Student: Which surface of the target does the binder cover?

Tutor: The target is a GST N-terminal domain-containing protein, and the binder, a three-helix minibinder of 64 residues, lies across a mostly helical face of it. Both the structures and the binding outcomes we discuss are computed, not measured.

Student: Here is the target: MSDTTSRPIVYFKNNCPFCLKVKLFLLEAGMMDDVEIREFEPGSKQEKEIRAELDTRLEKVSFPSAQLEPGRYIAESDDIIAFLAARSGREPASMPVLNNYVEGALKPMLKLWKENLELKAAAA

And here is the starting binder, our first reference: QSVFDVMYREMKSMLENAARDPVDFAQGVFGNDEELSPEEARRLRERFREVFERFLRERERERQ

Structure prediction before any mutation:
């Protein structure tokens, strides 16, 4: 049974906090079956194949990324979530597990990274 | 399996990965840290670990 009508494809790197953000949205929206997930372990053959595909389509390969439609690729977790939310009518703002993760873990981690960059700039 | 359980397991996996390969963890998050020194990577790993562990402890208590 071949499906020539493509579902959106989402590309996840294992152990990636922003990939988890998108995955939590998919789970809380009930959309896990509405997308194709291509997930890889760093160092694997799958990583090489996925990066080779994305390198022809994105200015800079990063994760998560997505093929929204054939020939249309984006990166950035918030842009991917916005596309999925518009397609489903589900609002990320209403999703308690996603929002707890973003506010309680992801944003504090980004703050630590930002502080590191500021320290590096100050030392220059 | 609940969405919370998936989040919990995925974050535990991230903590284990950060302990094994702090440079890969930082690169996977921010994508522009090839100049991250080993000392800087170790420091960031420990700070990230503290954030994630605190978050997981607080959420585990709330599930009871």
């Amino acid at each position: 049974m071949s499906d020539t009508t493509s579902r959106p494809i989402v590309y996840f790197k294992n152990n990636c906090p922003f990939c988890l953000k998108v995955k939590l949205f998919l789970l809380e929206a009930g959309m896990m079956d509405d997308v194709e997930i291509r997930e890889f372990e760093p160092g694997s053959k799958q990583e090489k194949e996925i990066r080779a595909e994305l390198d022809t389509r994105l200015e800079k390969v990063s994760f998560p990324s997505a093929q929204l439609e054939p020939g249309r690729y984006i990166a950035e977790s918030d842009d991917i979530i916005a596309f999925l939310a518009a397609r489903s009518g589900r609002e990320p703002a209403s999703m308690p597990v996603l929002n707890n993760y973003v506010e309680g873990a992801l944003k504090p981690m980004l703050k630590l990274w930002k502080e590191n960059l500021e320290l590096k700039a100050a030392a220059a | 399996q609940s969405v919370f359980d998936v989040m919990y397991r995925e974050m535990k996996s991230m903590l284990e990965n950060a302990a094994r390969d702090p440079v890969d963890f930082a690169q996977g998050v921010f994508g522009n840290d090839e100049e991250l020194s080993p000392e800087e990577a170790r420091r960031l790993r420990e700070r990230f670990r503290e954030v994630f562990e605190r978050f997981l402890r607080e959420r585990e208590r709330e599930r009871q």

Binder Glu40, in helix 3, forms a salt bridge with target Lys120. Tell me whether Glu40Leu affects predicted binding.

Tutor: It seems to: binding weakens. Leucine lies against target Trp113 and Asn116 instead, and binder Met14 loses target Leu20. This spot near a lysine may prefer an acidic side chain to a greasy one.

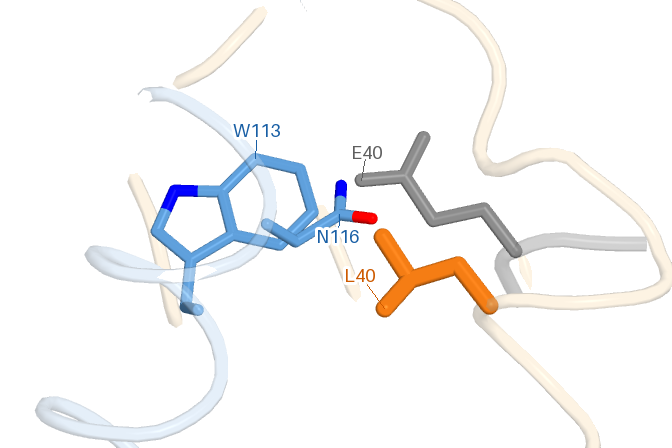
Glu40Leu near target Trp113 and Asn116, the old binder overlaid on the new pose, with the old side chain gray, the new orange and target residues blue. These views use one predicted model apiece and draw its polar contacts as dashes; the text follows the consensus of the predictions, so the two can differ.

Student: Binder Met7, in helix 1, rests on target Leu24, Val97 and Tyr101. What does Met7Phe do to predicted affinity?

Tutor: Lowers it. The ring keeps Leu24 and Tyr101 but loses Val97, which binder Phe4 picks up. Flexible methionine probably fits this hydrophobic patch better than a rigid ring.

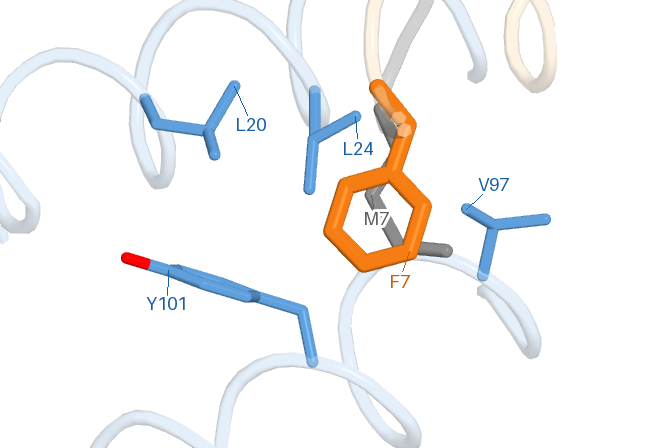
Met7Phe with target Leu20, Leu24, Val97 and Tyr101.

Student: In the reference, binder Phe4 only grazes target Val97. Does Phe4Ala strengthen the modelled hold?

Tutor: No, it stays roughly where it was. Alanine also just brushes Val97, so the ring apparently contributes little.

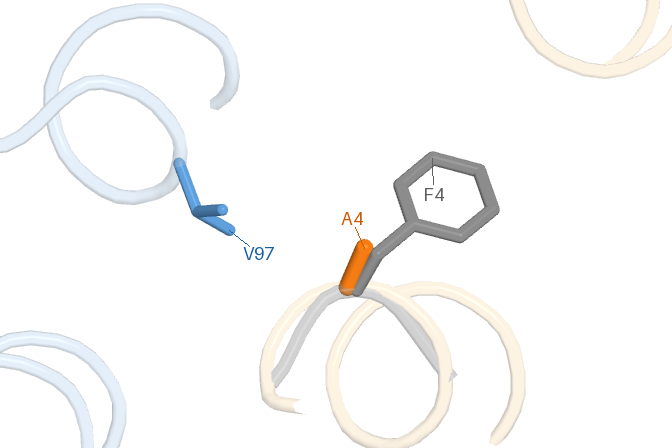
Phe4Ala beside target Val97.

Student: Binder Phe48, in helix 3, sits against target Met109 and Leu112. Claim: Phe48Glu is a better predicted binder than the reference. Agree or disagree?

Tutor: Disagree; it is far worse. The binder shifts, and Glu48 abandons both partners for a salt bridge with target Lys120. A charge is probably too costly to bury on that nonpolar surface.

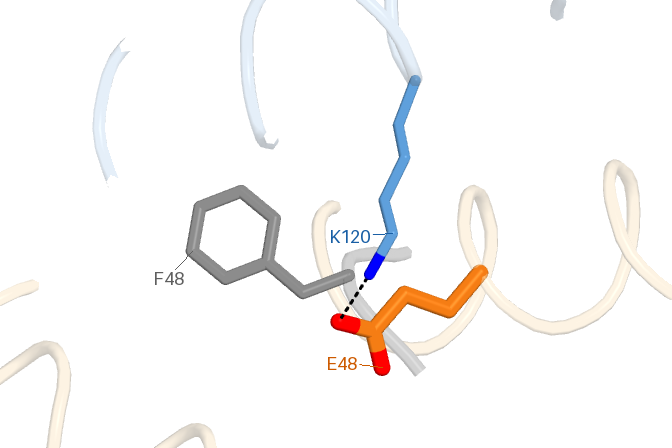
Phe48Glu with target Lys120, the old binder overlaid on the new pose.

Student: Back to binder Phe4 and its faint touch on target Val97. Tell me whether Phe4Trp affects predicted binding.

Tutor: It doesn't appear to. Tryptophan reaches target Pro96, Val97 and Asn100, yet brings no clear gain. With alanine also tolerated, this looks like a peripheral position.

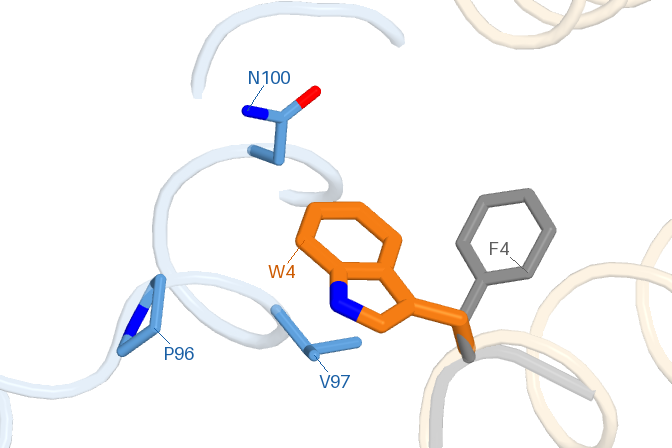
Phe4Trp with target Pro96, Val97 and Asn100.

Student: Besides Phe4, take binder Val6, on target Leu27, and binder Phe55, on target Asn100, Tyr101, Gly104 and Ala105. What does Phe4Ile + Val6Met + Phe55Asp do to predicted affinity?

Tutor: Lowers it sharply, leaving no reliable placement for the binder. I suspect Phe55Asp, which swaps a broad ring for a small charged group, but the three edits come together, so none can be singled out.

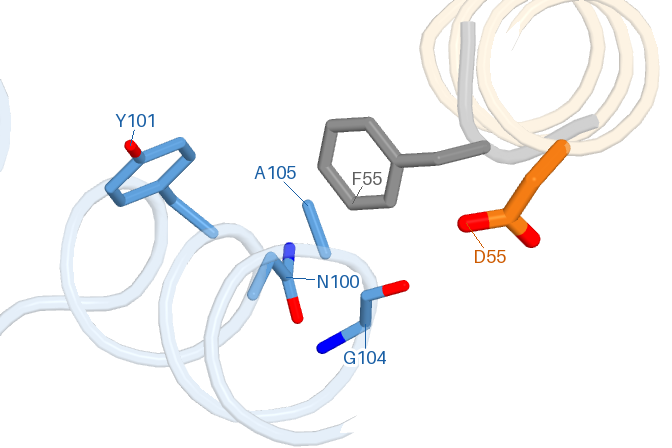
Phe55Asp overlaid on the reference pose, with target Asn100, Tyr101, Gly104 and Ala105.

Student: Binder Val51, in helix 3, nestles against target Ala105 and Pro108. Does Val51Glu strengthen the modelled hold?

Tutor: No, it gets weaker. Glutamate loses both and only skims target Leu112. Alanine and proline offer a charge no partner, which likely favors the compact valine.

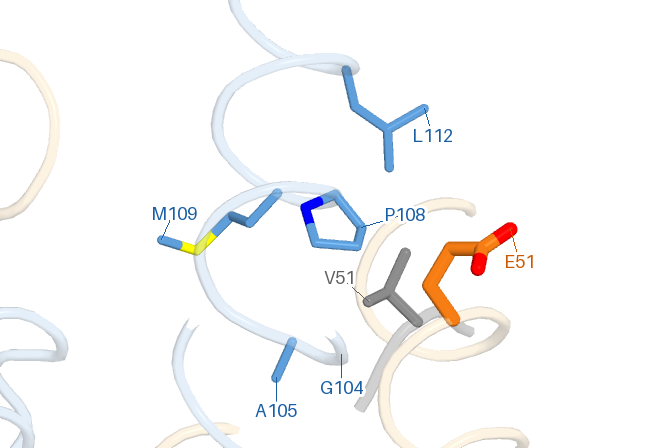
Val51Glu with target Gly104, Ala105, Pro108, Met109 and Leu112.

Student: Binder Arg59, late in helix 3, hardly reaches target Asn100. Claim: Arg59Glu is a better predicted binder. Agree or disagree?

Tutor: Agree, and it becomes the reference. Glu59 settles against Asn100. A carboxylate can accept a hydrogen bond from an asparagine amide, which may explain the gain.

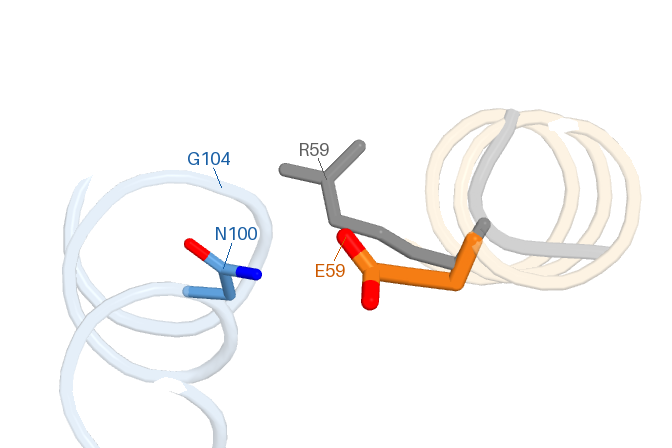
Arg59Glu with target Asn100 and Gly104.

Student: Binder Glu10 touches target Leu20 and pairs with Lys23, while binder Leu44 lies on target Trp113 and Asn116. Tell me whether Glu10Arg + Leu44Arg affects predicted binding.

Tutor: It seems to: binding weakens greatly, and no dependable arrangement emerges. Arg10 would face a like charge in Lys23, and Arg44 would put a charge where leucine packed. Either or both could be responsible.

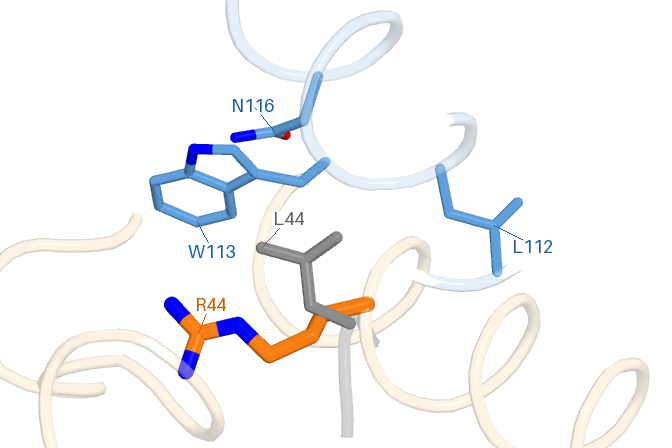
Leu44Arg overlaid on the reference pose, with target Leu112, Trp113 and Asn116.

Student: Binder Glu34, in a loop, touches target Leu117. What does Glu34Val do to predicted affinity?

Tutor: Nothing meaningful; it holds steady. Valine meets target Trp113 instead, while binder Val51 slips off target Ala105. The loop seems to tolerate this exchange of contacts.

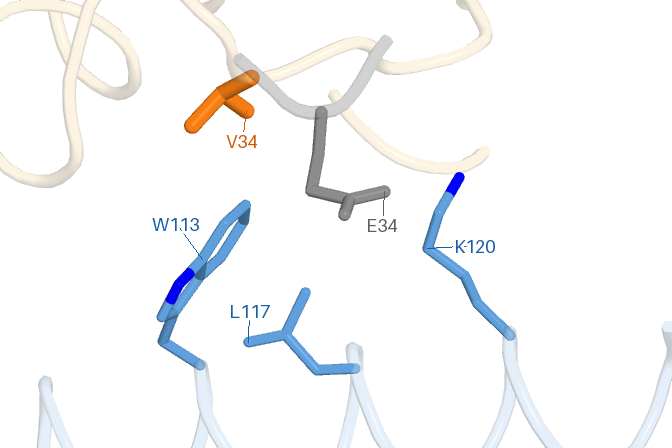
Glu34Val with target Trp113, Leu117 and Lys120.

Student: Binder Val6 touches target Leu27, binder Leu44 meets target Trp113 and Asn116, and binder Phe52 covers target Ala105 and Met109. Does Val6Tyr + Leu44Arg + Phe52Trp strengthen the modelled hold?

Tutor: No, it gets weaker. Tyr6 adds target Leu20 and Lys23, and Trp52 adds target Pro17 and a hydrogen bond to the Ala105 backbone. But Arg44 keeps only Trp113, and the binder loses hydrogen bonds to target Asn15 and Lys120 elsewhere. The larger side chains may disturb the overall fit, though no single edit is isolated.

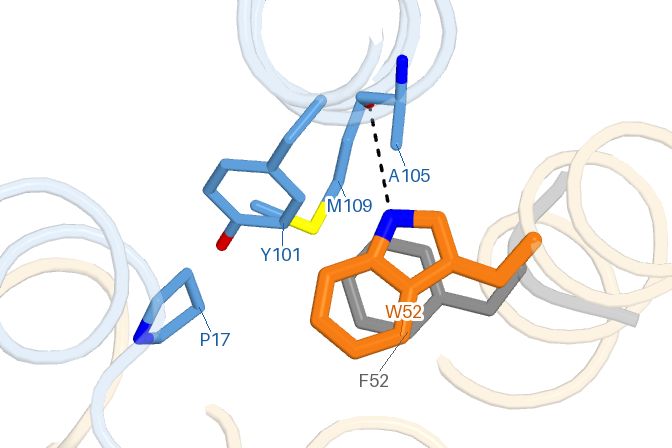
Phe52Trp with target Pro17, Tyr101, Ala105 and Met109.

Student: Binder Phe48 sits on target Met109 and Leu112, while binder Glu53, also in helix 3, has no lasting target contact. Claim: Phe48Met + Glu53Arg is a better predicted binder. Agree or disagree?

Tutor: Agree, and both edits carry forward. Met48 keeps those partners and adds target Trp113, while Arg53 stays off the target. Binder Met7 also trades target Tyr101 for Leu27 and Glu28. A pliable hydrophobic chain may suit position 48, but Arg53 could help indirectly, so the credit belongs to the pair.

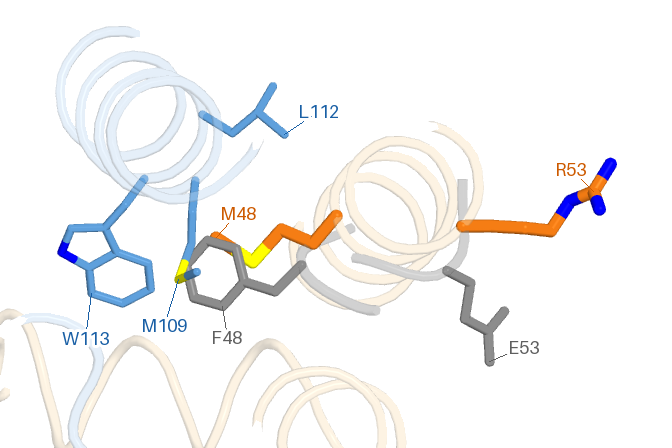
Phe48Met + Glu53Arg with target Met109, Leu112 and Trp113.

Student: Binder Asn17 hydrogen-bonds to target Asn15. In helix 2, binder Asp24 now has no stable contact and binder Ala26 touches target Trp113. Tell me whether Asn17His + Asp24Glu + Ala26Ile affects predicted binding.

Tutor: It seems to: binding improves, and all three join the reference. His17 rests on Asn15 without the hydrogen bond, Glu24 finds no steady partner, and Ile26 spans target Met109 and Trp113, as binder Phe30 gives up target Phe18 and Met109. Isoleucine's added nonpolar bulk is a plausible cause, though it is not tested alone.

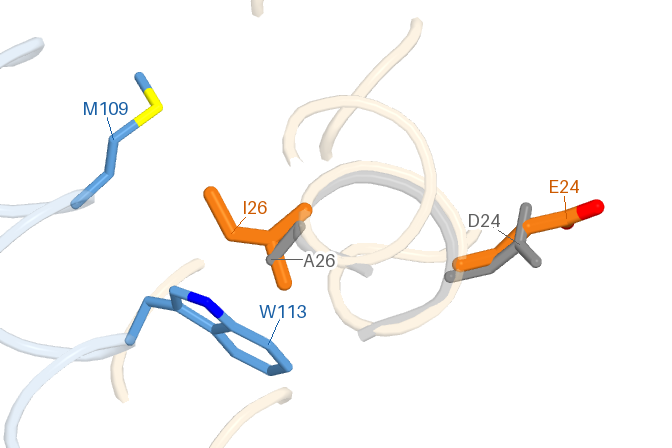
Ala26Ile and Asp24Glu with target Met109 and Trp113.

Student: Binder Met7 now lies among target Leu24, Leu27, Glu28 and Val97. What does Met7Tyr do to predicted affinity?

Tutor: Lowers it a great deal. Tyrosine holds no consistent contact, and binder Phe4, Met11 and Met14 each lose a hydrophobic partner. As with phenylalanine, a stiff ring seems to fit poorly, and the hydroxyl may add to the cost.

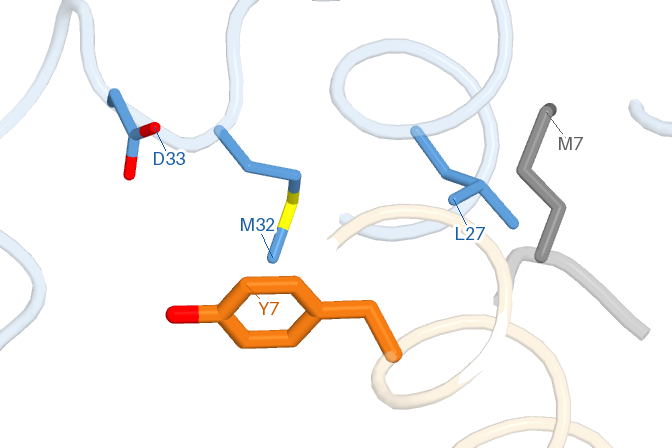
Met7Tyr with target Leu27, Met32 and Asp33, the old binder overlaid on the new pose.

Student: In the current reference, binder Met48 touches target Leu112 and binder Phe52 touches target Met109. Does Met48Leu + Phe52Met strengthen the modelled hold?

Tutor: No, it gets weaker. Leu48 reaches both residues and Met52 keeps Met109, so the contacts don't explain the drop. Side-chain shape may matter at either position.

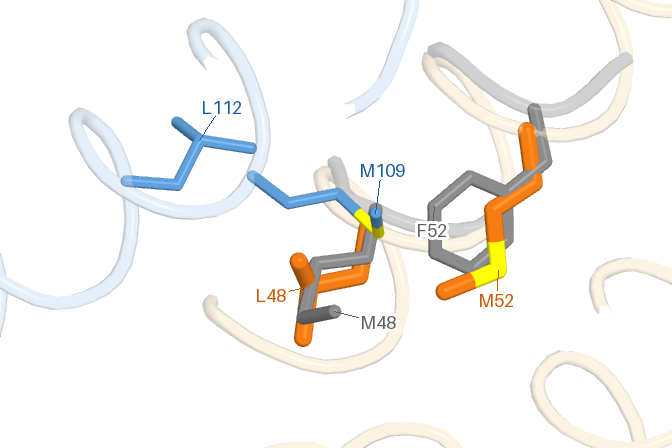
Met48Leu + Phe52Met with target Met109 and Leu112.

Student: Binder Glu40 still forms its salt bridge with target Lys120. Claim: Glu40Asp is a better predicted binder. Agree or disagree?

Tutor: Disagree; it's about equal. The shorter aspartate loses the bridge and only brushes target Asn116. Set beside the leucine result, that suggests polarity or negative charge matters more here than the bridge itself.

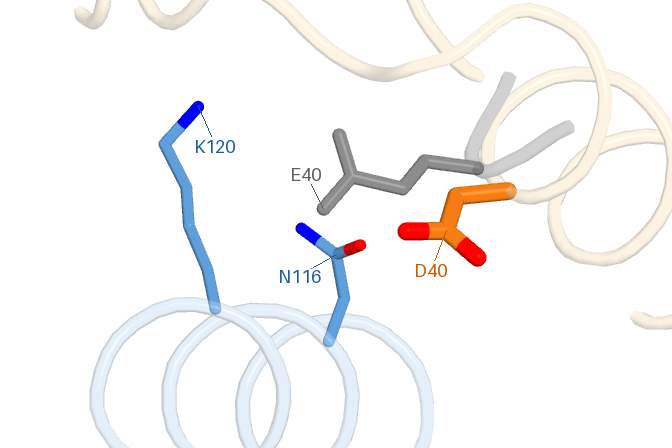
Glu40Asp with target Asn116 and Lys120.

Student: Binder Leu15, in helix 1, lightly touches target Ala105 and Met109. Tell me whether Leu15Asp affects predicted binding.

Tutor: It seems to: binding weakens. Aspartate makes no steady contact, and binder Met7 moves from target Leu27 and Glu28 to Tyr101. Leucine may support the binder's own packing, which a charge would unsettle.

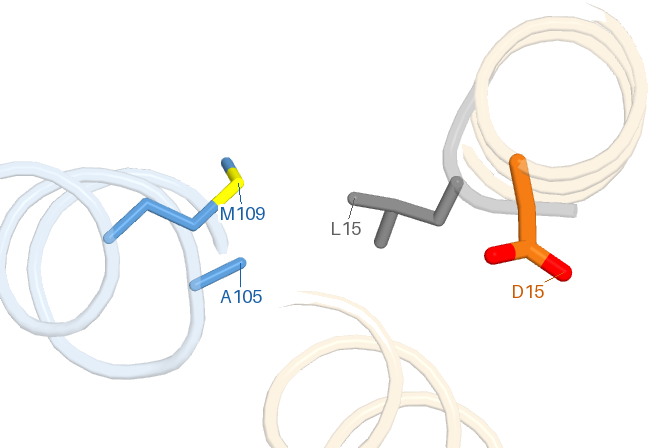
Leu15Asp with target Ala105 and Met109.

Student: Binder Met7 contacts target Leu24, Leu27, Glu28 and Val97, binder Glu10 pairs with target Lys23, and binder Glu59 hydrogen-bonds to target Asn100. What does Met7Leu + Glu10Asp + Glu59Gln do to predicted affinity?

Tutor: Lowers it. Leu7 touches only target Leu24 and Tyr101, Asp10 keeps the salt bridge, and Gln59 scarcely reaches Asn100. Binder Met11 and Met14 lose packing too. A looser helix 1 and the missing hydrogen bond could both contribute.

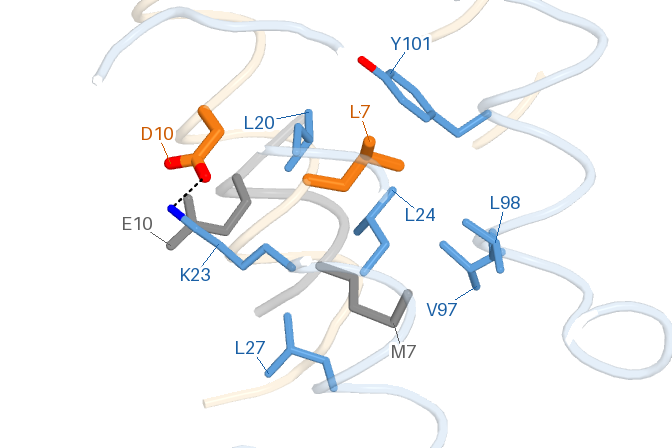
Met7Leu and Glu10Asp with target Leu20, Lys23, Leu24, Leu27, Val97, Leu98 and Tyr101.

Student: Which design comes out best overall?

Tutor: The one carrying Asn17His + Asp24Glu + Ala26Ile + Phe48Met + Glu53Arg + Arg59Glu. It is predicted to bind far better than the start, with a confidently modelled interface.

Its sequence is: QSVFDVMYREMKSMLEHAARDPVEFIQGVFGNDEELSPEEARRLRERMREVFRRFLREEERERQ

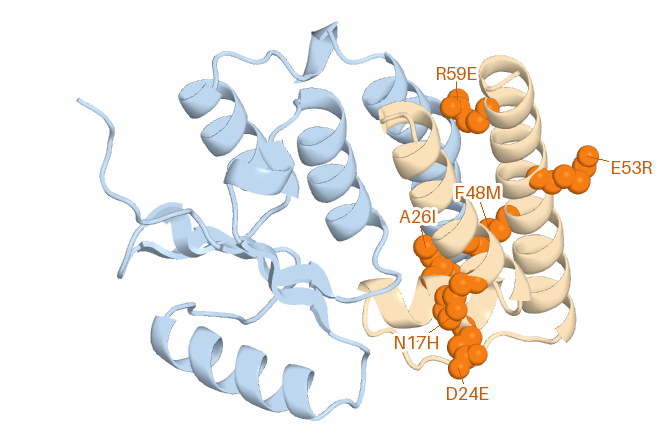
The whole final complex, target pale blue and binder pale orange, with side chains that differ from the start as orange spheres.

Student: So what does this target want from a binder?

Tutor: The predictions favor a broad hydrophobic center with polar edges. On helix 1, they favor flexible Met7 against target Leu24, Leu27 and Val97, with binder Met11 and Met14 alongside and leucine kept at 15. On helix 2, the best design sets Ile26 and Phe30 against target Trp113. On helix 3, it runs nonpolar Leu44, Met48, Val51, Phe52 and Phe55 along the target from Trp113 back to Asn100.

Around that center, the predictions favor acidic binder residues: position 10 by target Lys23, glutamate or aspartate at 40 near target Lys120, and Glu59 at target Asn100. Binder positions 4 and 34 tolerate the changes tried. The predictions argue against aromatic rings at 7, leucine at 40, and acids at 15, 48 or 51. Arg10, Arg44 and Asp55 also look risky, though they appear only alongside other edits.